Engineer: The target is the anti-anti-sigma factor from Actinomycetes.

Target sequence: MASVSEPPSTPFEVHRDRVDPHTVHLVGELDLATRDLLAAALSEAARPGHDLVVDCSQLDFIDASGISVLVHAAGMLGEGRLRLTSLRPGPAELIDLLDLPATVPNLCRDGSTR

Starting antibody Fv: VH: QVQLQQSDAELVKPGASVKISCKASGYTFADHAIHWAKQKPEQGLEWIGYISLKYDSIKYNEKFKGKATLTADKSSSTAYMQLNSLTSEDSAVYFCKRTGKDHWGQGTTLTVSS VL: DIQMTQSPASLSVSVGETVTITCRASENVDFFLAWYQQKQGKSPQLLVYAASTLADGVPSRFSGSGSGTQYSLKINSLQSEDFGSYYCQHGYRLPFTFGGGTRLEIK

Co-folded model of the target and the binder:
């Protein structure tokens, strides 16, 4: 008999890029329950003075608690930028709603500059 | 330069409806959401909701669901707020505001008088 | 909804004094906090965003500080043009609620 139960959780994964050590790939849902995984990954991938690329092409959901992790990581970069790429409509709407380009100057997204 | 020009003050009777306009210029209208706020004398500001053509999205403060209806016309670069079933509690100054930098309309005074 | 409690409700001060206005959120708003100035009959004007960043063109006598649930706006060496009302607003999640306001009157 195959198991009929599965946790109701939505997985979140962070993957380091195989070629660029300053690129990470987000998969799934980023919220209060899962944000510590991202914080750990960004802390390891961040290097002051270097850009950090966050590929959001497989990011389904993010809330303000997840955004806070990205904001903190941007603060670690000094002169570097945290770049969000390939945002889906839902996460993109939240980033625009929170006015992140004006709020966090070195956190930016593709096509989001004025 | 970004400008939000609101419609003139309104004096209306209880039970009526009113439609306040907010005409935008100086930017691509569909790229930024329009927020609405209410200010009664001596009672401060309340957020009503926003409309985003970019994301085909309308969100309301629960307090204003059923009272306010937000629409927008891309071709005229104008956002609208309709207020229904007016009572004296709806007498206030209403502001529109663009998401992003500090871009407010000048306000529209609504007086609901028997 | 996140409740914003602003104090004092009013303040009467002289030109040249230093004033501090406080804003407490019922939940963490994680520096998504703005301060507005509003002159009578006018729309609000942004002073501070991200808790501590001055908006363009705002004089350096204004400063914002705080984190978590506790935030302050400080005005050093108050000028006559600074009278009016001041509001905090969080931008953490919908609905974006405002503080009750502080009316700053010149003595």

Analyst: Every structure and binding effect discussed here is predicted, and none is measured.

Engineer: With each chain numbered sequentially, take VL Y92K in CDR-L3, where the tyrosine rests against target A64. What is the expected binding relative to the parent, our best design so far?

Analyst: Likely far weaker. The variant has no reliable modelled pose, so I can't assign contacts to the lysine. A flexible, charged chain is probably a poor replacement for a flat ring lying over a small nonpolar residue.

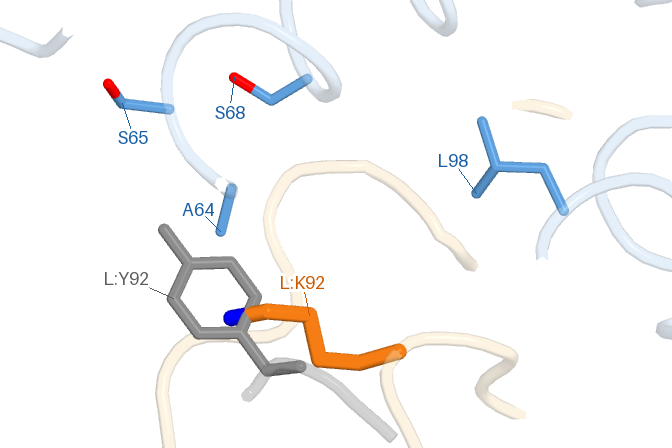
VL Y92K near target A64, S65, S68 and L98, with the old side chain gray, the new one orange and target residues blue. Only one of the repeated predictions is pictured each time, with dashes for its possible hydrogen bonds; only those that persist from model to model count as bonds in the text.

Engineer: VH S57, in CDR-H2, hydrogen-bonds to target E93. Were the antibody to carry S57F, how would it fare?

Analyst: Likely much worse than the parent, again with no dependable pose. Phenylalanine has no hydroxyl to offer the carboxylate, and its bulk may not fit where serine does.

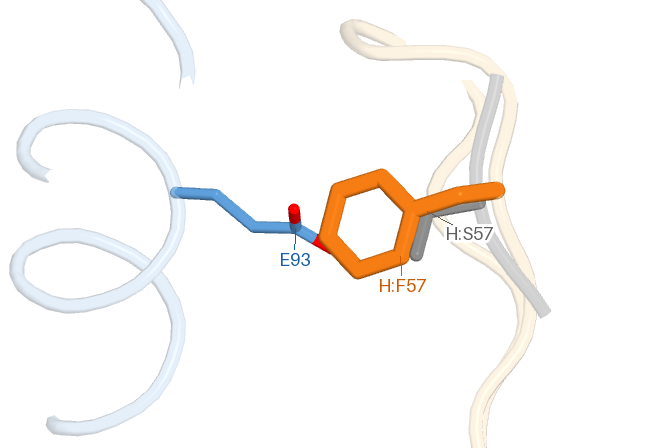
VH S57F beside target E93, with the variant overlaid on the parent's pose.

Engineer: In the same loop, VH Y55 lies across target P89, A92, E93 and D96, and hydrogen-bonds to D96 and the A92 backbone. Which way, if any, would Y55G move binding?

Analyst: Sharply downward, by prediction, and the complex can't be placed with confidence. Glycine removes both the ring that covers this helix and the hydroxyl that anchors it there. It may also make the loop floppier.

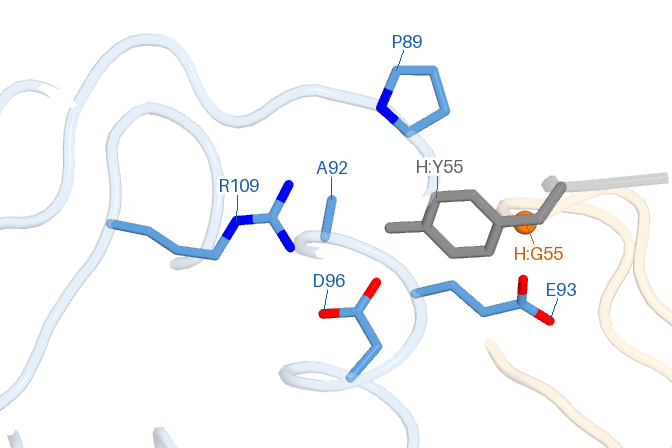
VH Y55G overlaid on the parent's pose, with target P89, A92, E93, D96 and R109.

Engineer: VH Y55R with VL Y92P replaces both that tyrosine and the one on target A64. Is this variant worse at binding than the parent?

Analyst: Yes, it is predicted to be far worse, with no trustworthy pose. Arginine might seem suited to target E93 and D96, but it lacks tyrosine's shape, and proline could distort CDR-L3. Because they come together, I can't apportion the loss.

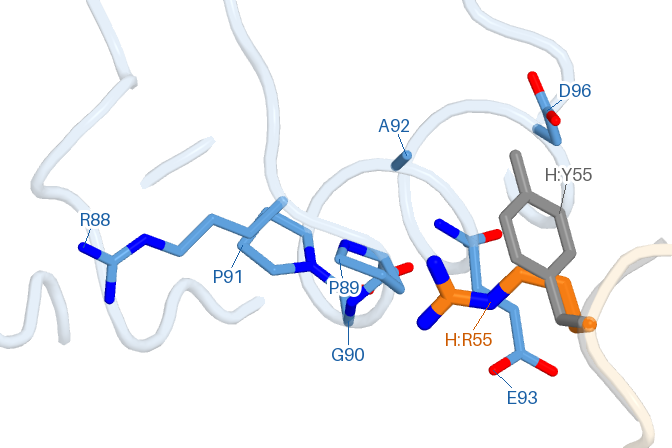
VH Y55R overlaid on the parent's pose, near target R88, P89, A92, E93 and D96.

Engineer: VL F96, in CDR-L3, sits against target L97. Can I order F96A without worrying about losing binding?

Analyst: No, binding likely drops. The alanine makes no lasting contact and the antibody shifts. Salt bridges appear from VH K97 to target D99 and from VL D30 to target R35, but VH K54 loses its bridge to target D96 and VH Y55 loses part of its hold. The ring probably helps seat the whole antibody.

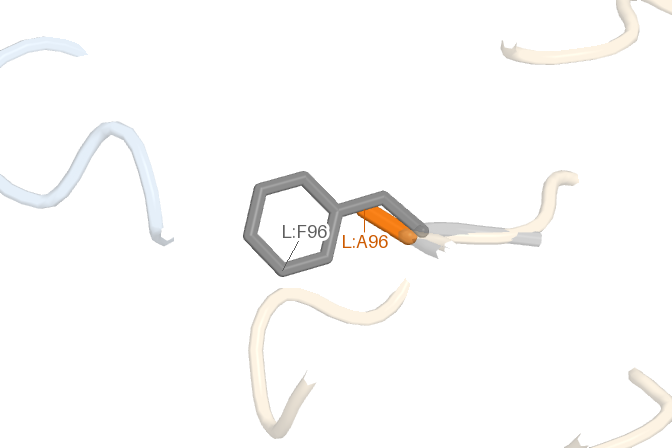
VL F96A with the parent overlaid on the variant's pose and no target residue near enough to draw.

Engineer: VL G91, also in CDR-L3, only grazes target L98. Give me the expected outcome of G91L.

Analyst: Likely improved, so it becomes the parent. The leucine itself still only grazes L98. Elsewhere, VH T99 now meets target L97 and VL F32 meets A64, while VL Y49 leaves A102 and VL L94 leaves L97. The benefit may be indirect, with leucine filling space or firming up the loop.

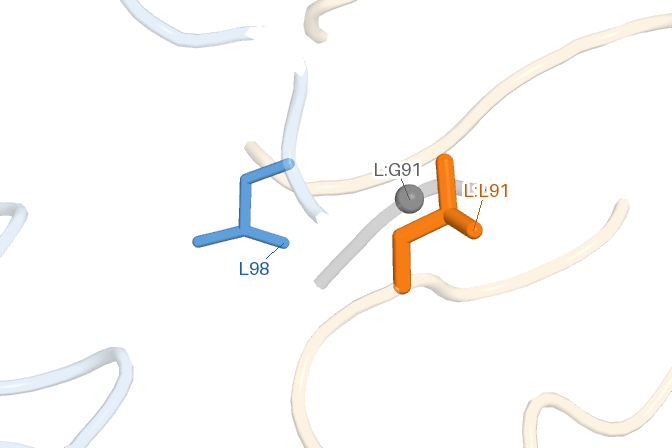
VL G91L beside target L98.

Engineer: VL D30, in CDR-L1, hydrogen-bonds to target S68. How would an antibody carrying D30E fare?

Analyst: Likely better, and D30E is carried forward with G91L. Glutamate keeps the bond to S68 and adds a salt bridge with target R35. The charge is unchanged, so the extra methylene probably supplies the reach to serve both partners.

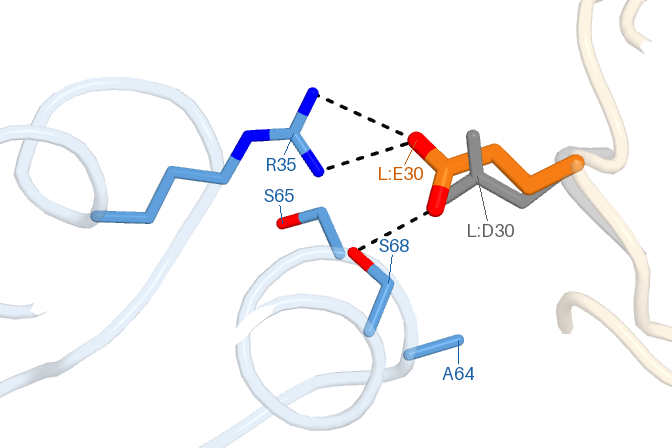
VL D30E with target R35, A64, S65 and S68.

Engineer: VL Y92 still rests on target A64. In what direction would Y92H move binding, if at all?

Analyst: Downward in the predictions. Histidine still lies against A64, so the contacts alone don't explain it. A smaller, more polar ring may cover that spot less well, which would also fit the larger loss with lysine.

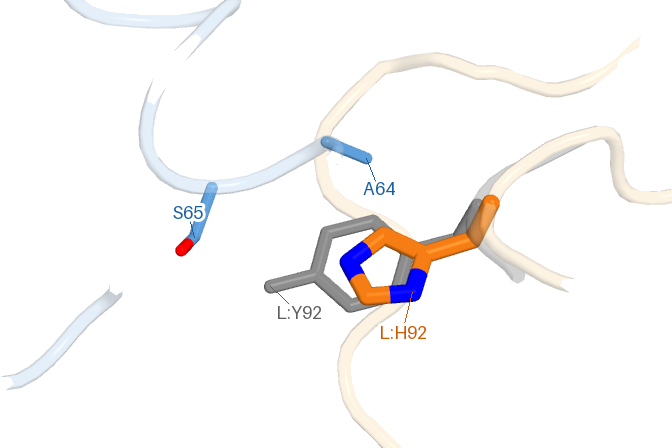
VL Y92H with target A64 and S65.

Engineer: Now take VH S57F on the current parent, where the serine still bonds to target E93. Is it worse at binding?

Analyst: Yes, far worse by prediction, and once more no pose is convincing. The VL substitutions don't rescue it, which suggests a local problem: a bulky nonpolar ring replacing the glutamate's hydrogen-bond partner.

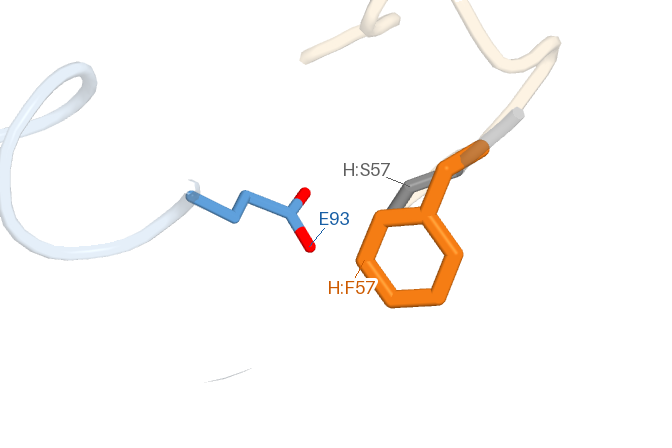
VH S57F beside target E93, with the variant superimposed on the parent's pose.

Engineer: VH T99, in CDR-H3, presses against target L97. Could I order T99Y and expect to keep binding?

Analyst: No, it likely falls. Despite its size, tyrosine only brushes L97, although VH H35 picks up contact with that leucine. The space probably suits a compact side chain, leaving a large ring unable to settle against the target.

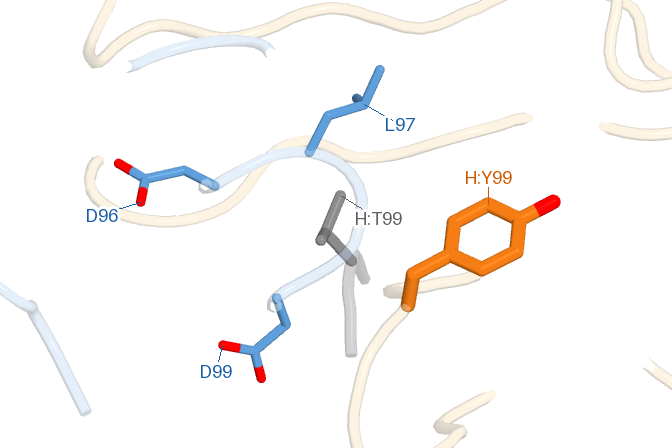
VH T99Y with target D96, L97 and D99.

Engineer: VL F32, in CDR-L1, contacts target A64, I67 and L98. What outcome is expected for F32M?

Analyst: Binding is likely much impaired. Methionine keeps I67 and L98 but loses A64. Neighbouring VL F31 also comes away from target S68 and V71, while VL E30 moves against S68. Being hydrophobic seems insufficient here: a broad, rigid ring probably both spans the patch and supports the loop.

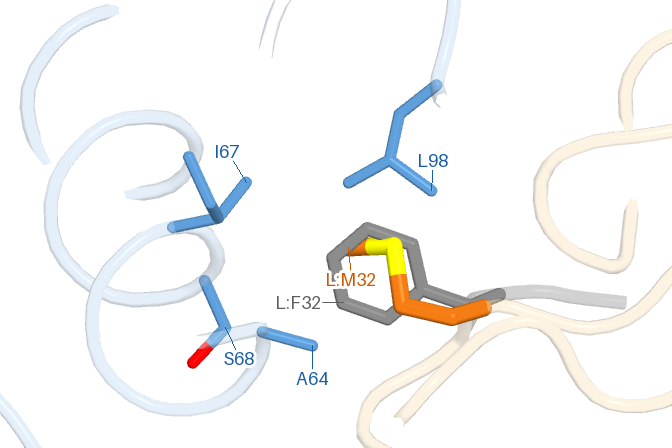
VL F32M with target A64, I67, S68 and L98.

Engineer: Back to VL F96 and its contact with target L97. Were it F96L, how would the antibody do?

Analyst: Likely worse than the parent. Leucine scarcely reaches L97, and VL F31 loses target S68 and V71. Together with alanine, that suggests smaller side chains leave this site underfilled.

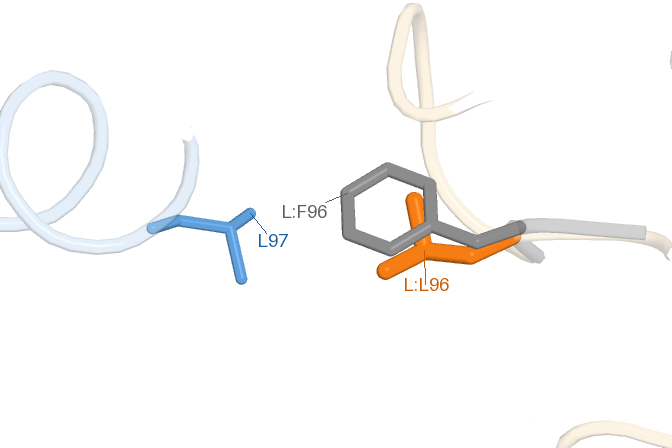
VL F96L beside target L97.

Engineer: Consider VH H32K with VL F96W. The histidine, in CDR-H1, has no consistent target contact, and the phenylalanine is on target L97. Which way would binding move, if either?

Analyst: Upward, by prediction, and both substitutions enter the parent. VH K32 forms a salt bridge with target D99, in a loop, while VL W96 covers both L97 and L98. A long cation reaching an acid and a wider ring spanning adjacent leucines are each plausible gains, but neither is tested alone.

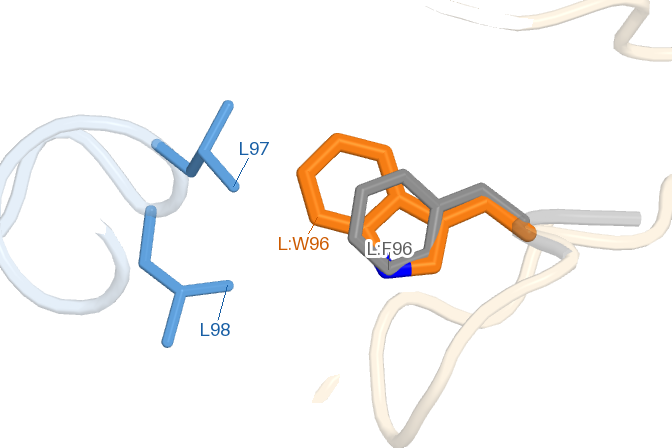
VL F96W with target L97 and L98.

Engineer: VH S57 keeps its hydrogen bond to target E93 in this parent. Is S57M worse at binding?

Analyst: Yes, it is expected to be far worse. Methionine touches E93 but doesn't replace the hydrogen bond. The bridge from VH K32 to target D99 also goes, as does a bond the parent makes from VH Y55 to target R109. Even a flexible side chain seems to unsettle this region when it is larger and nonpolar.

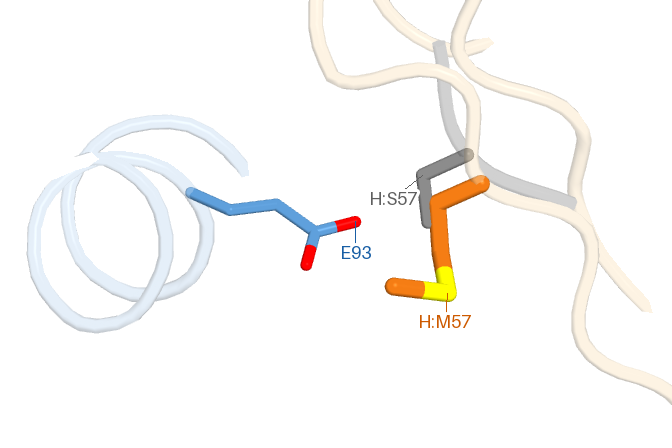
VH S57M beside target E93.

Engineer: VH K101, in CDR-H3, lightly brushes target D99, A102 and T103. Can I order K101I without fear of losing binding?

Analyst: Yes, predicted binding holds about steady, though without a gain the parent keeps its lysine. Isoleucine settles against A102 and T103, and VH T99 trades its packing on target L97 for a hydrogen bond to that residue's backbone. The changes may cancel, or this position may simply contribute little.

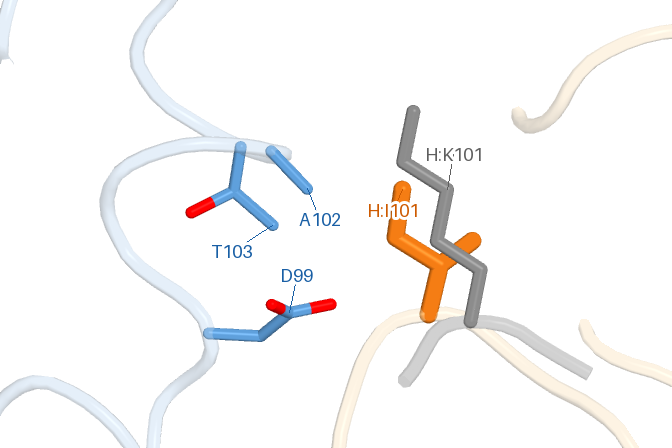
VH K101I with target D99, A102 and T103.

Engineer: What is expected of VH S57Y, which puts a different hydroxyl-bearing residue in place of the serine bonded to target E93?

Analyst: Likely a severe loss. The pose shifts, and the tyrosine lies against target P89 and G90 instead. VH Y50 loses its hold on target E93 and L97, and VH K32 its bridge to D99. A hydroxyl on so long a side chain probably can't stand in for serine's, and bulk is what all the replacements here share.

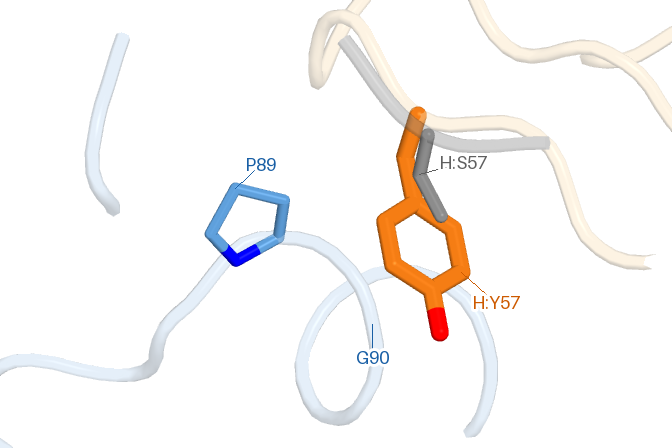
VH S57Y near target P89 and G90, with the parent overlaid on the variant's pose.

Engineer: VH Y50, in CDR-H2, hydrogen-bonds to target E93 and packs against E93 and L97. VL Y92 now rests on target A64 and S65. How would VH Y50T with VL Y92F fare?

Analyst: Likely worse. VL F92 keeps both contacts, whereas VH T50 hardly reaches L97 and loses E93. VH K59 gains a salt bridge to E93, but VH K32 loses target D99, VH Y55 loses R109 and VL W96 loses L98. That points toward threonine being too short, though the pairing leaves the cause unproven.

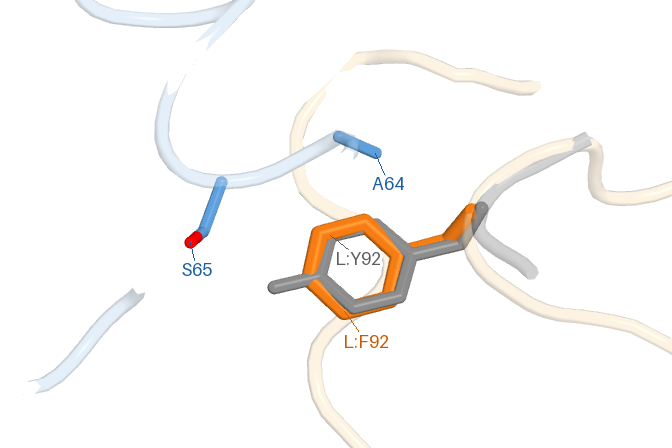
VL Y92F with target A64 and S65.

Engineer: VL F32 now touches target A64, I67, S68 and L98, and framework residue VL Y49 touches T103. In what direction, if any, would VL F32Y/Y49F move binding?

Analyst: In neither; predicted binding stays about level, and the parent is unchanged. VL Y32 adds hydrogen bonds to the target's A64 backbone and to S68, but no longer packs on I67. VL F49 keeps T103. The new bonds may only repay the cost of burying a hydroxyl, or the substitutions may offset each other.

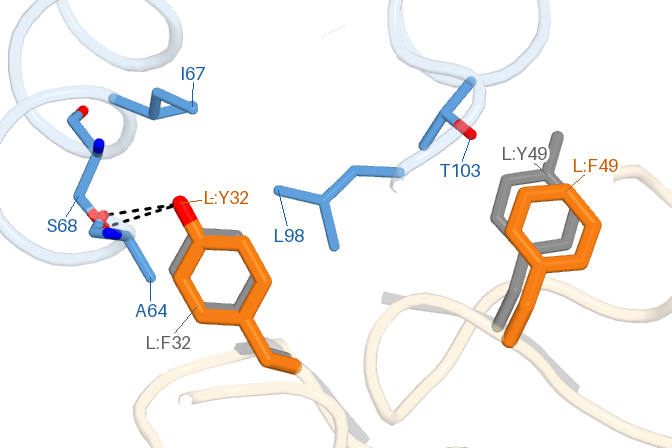
VL F32Y/Y49F with target A64, I67, S68, L98 and T103.

Engineer: Which design comes out best overall?

Analyst: The one with VH H32K and VL D30E/G91L/F96W. It is predicted to bind far better than the starting antibody, with a confidently modelled interface.

Its sequence is: VH: QVQLQQSDAELVKPGASVKISCKASGYTFADKAIHWAKQKPEQGLEWIGYISLKYDSIKYNEKFKGKATLTADKSSSTAYMQLNSLTSEDSAVYFCKRTGKDHWGQGTTLTVSS VL: DIQMTQSPASLSVSVGETVTITCRASENVEFFLAWYQQKQGKSPQLLVYAASTLADGVPSRFSGSGSGTQYSLKINSLQSEDFGSYYCQHLYRLPWTFGGGTRLEIK

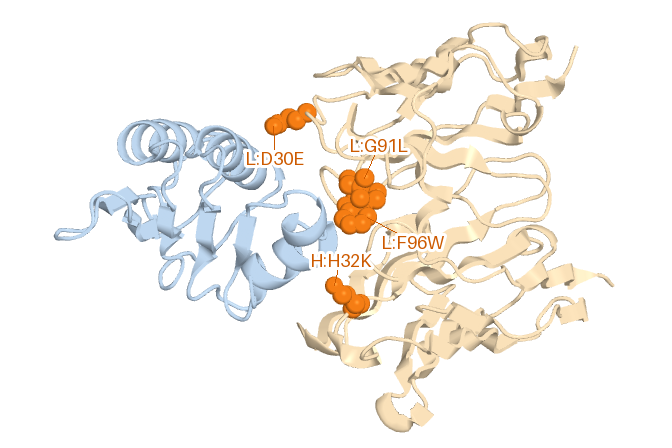
The whole final complex, with the target pale blue, the antibody pale orange and side chains that differ from the start as orange spheres.

Engineer: So what does this target want from a binder?

Analyst: The predictions favor aromatic cover over its nonpolar helical surface. That means a large ring at VL 96 on target L97 and L98, a ring at VL 32 spanning A64 to L98, and tyrosine at VL 92 on A64 and S65. Compact VH T99 suits the space beside L97, and VL L91 seems to help indirectly.

Around target E93 and D96, they favor keeping CDR-H2 as it is: tyrosine at VH 55 and probably VH 50, a small serine at VH 57 bonding to E93, and VH K54 paired with D96. At the edges, the best design uses long charged side chains, with VL E30 reaching target R35 and VH K32 reaching D99, though the lysine's benefit isn't separated from that of VL W96.

They argue against bulk at VH 57 or VH 99, stripping the ring from VH 55, smaller or nonaromatic residues at VL 32 and VL 96, and lysine or histidine at VL 92. Extra contacts alone, as at VH 101, need not raise predicted binding.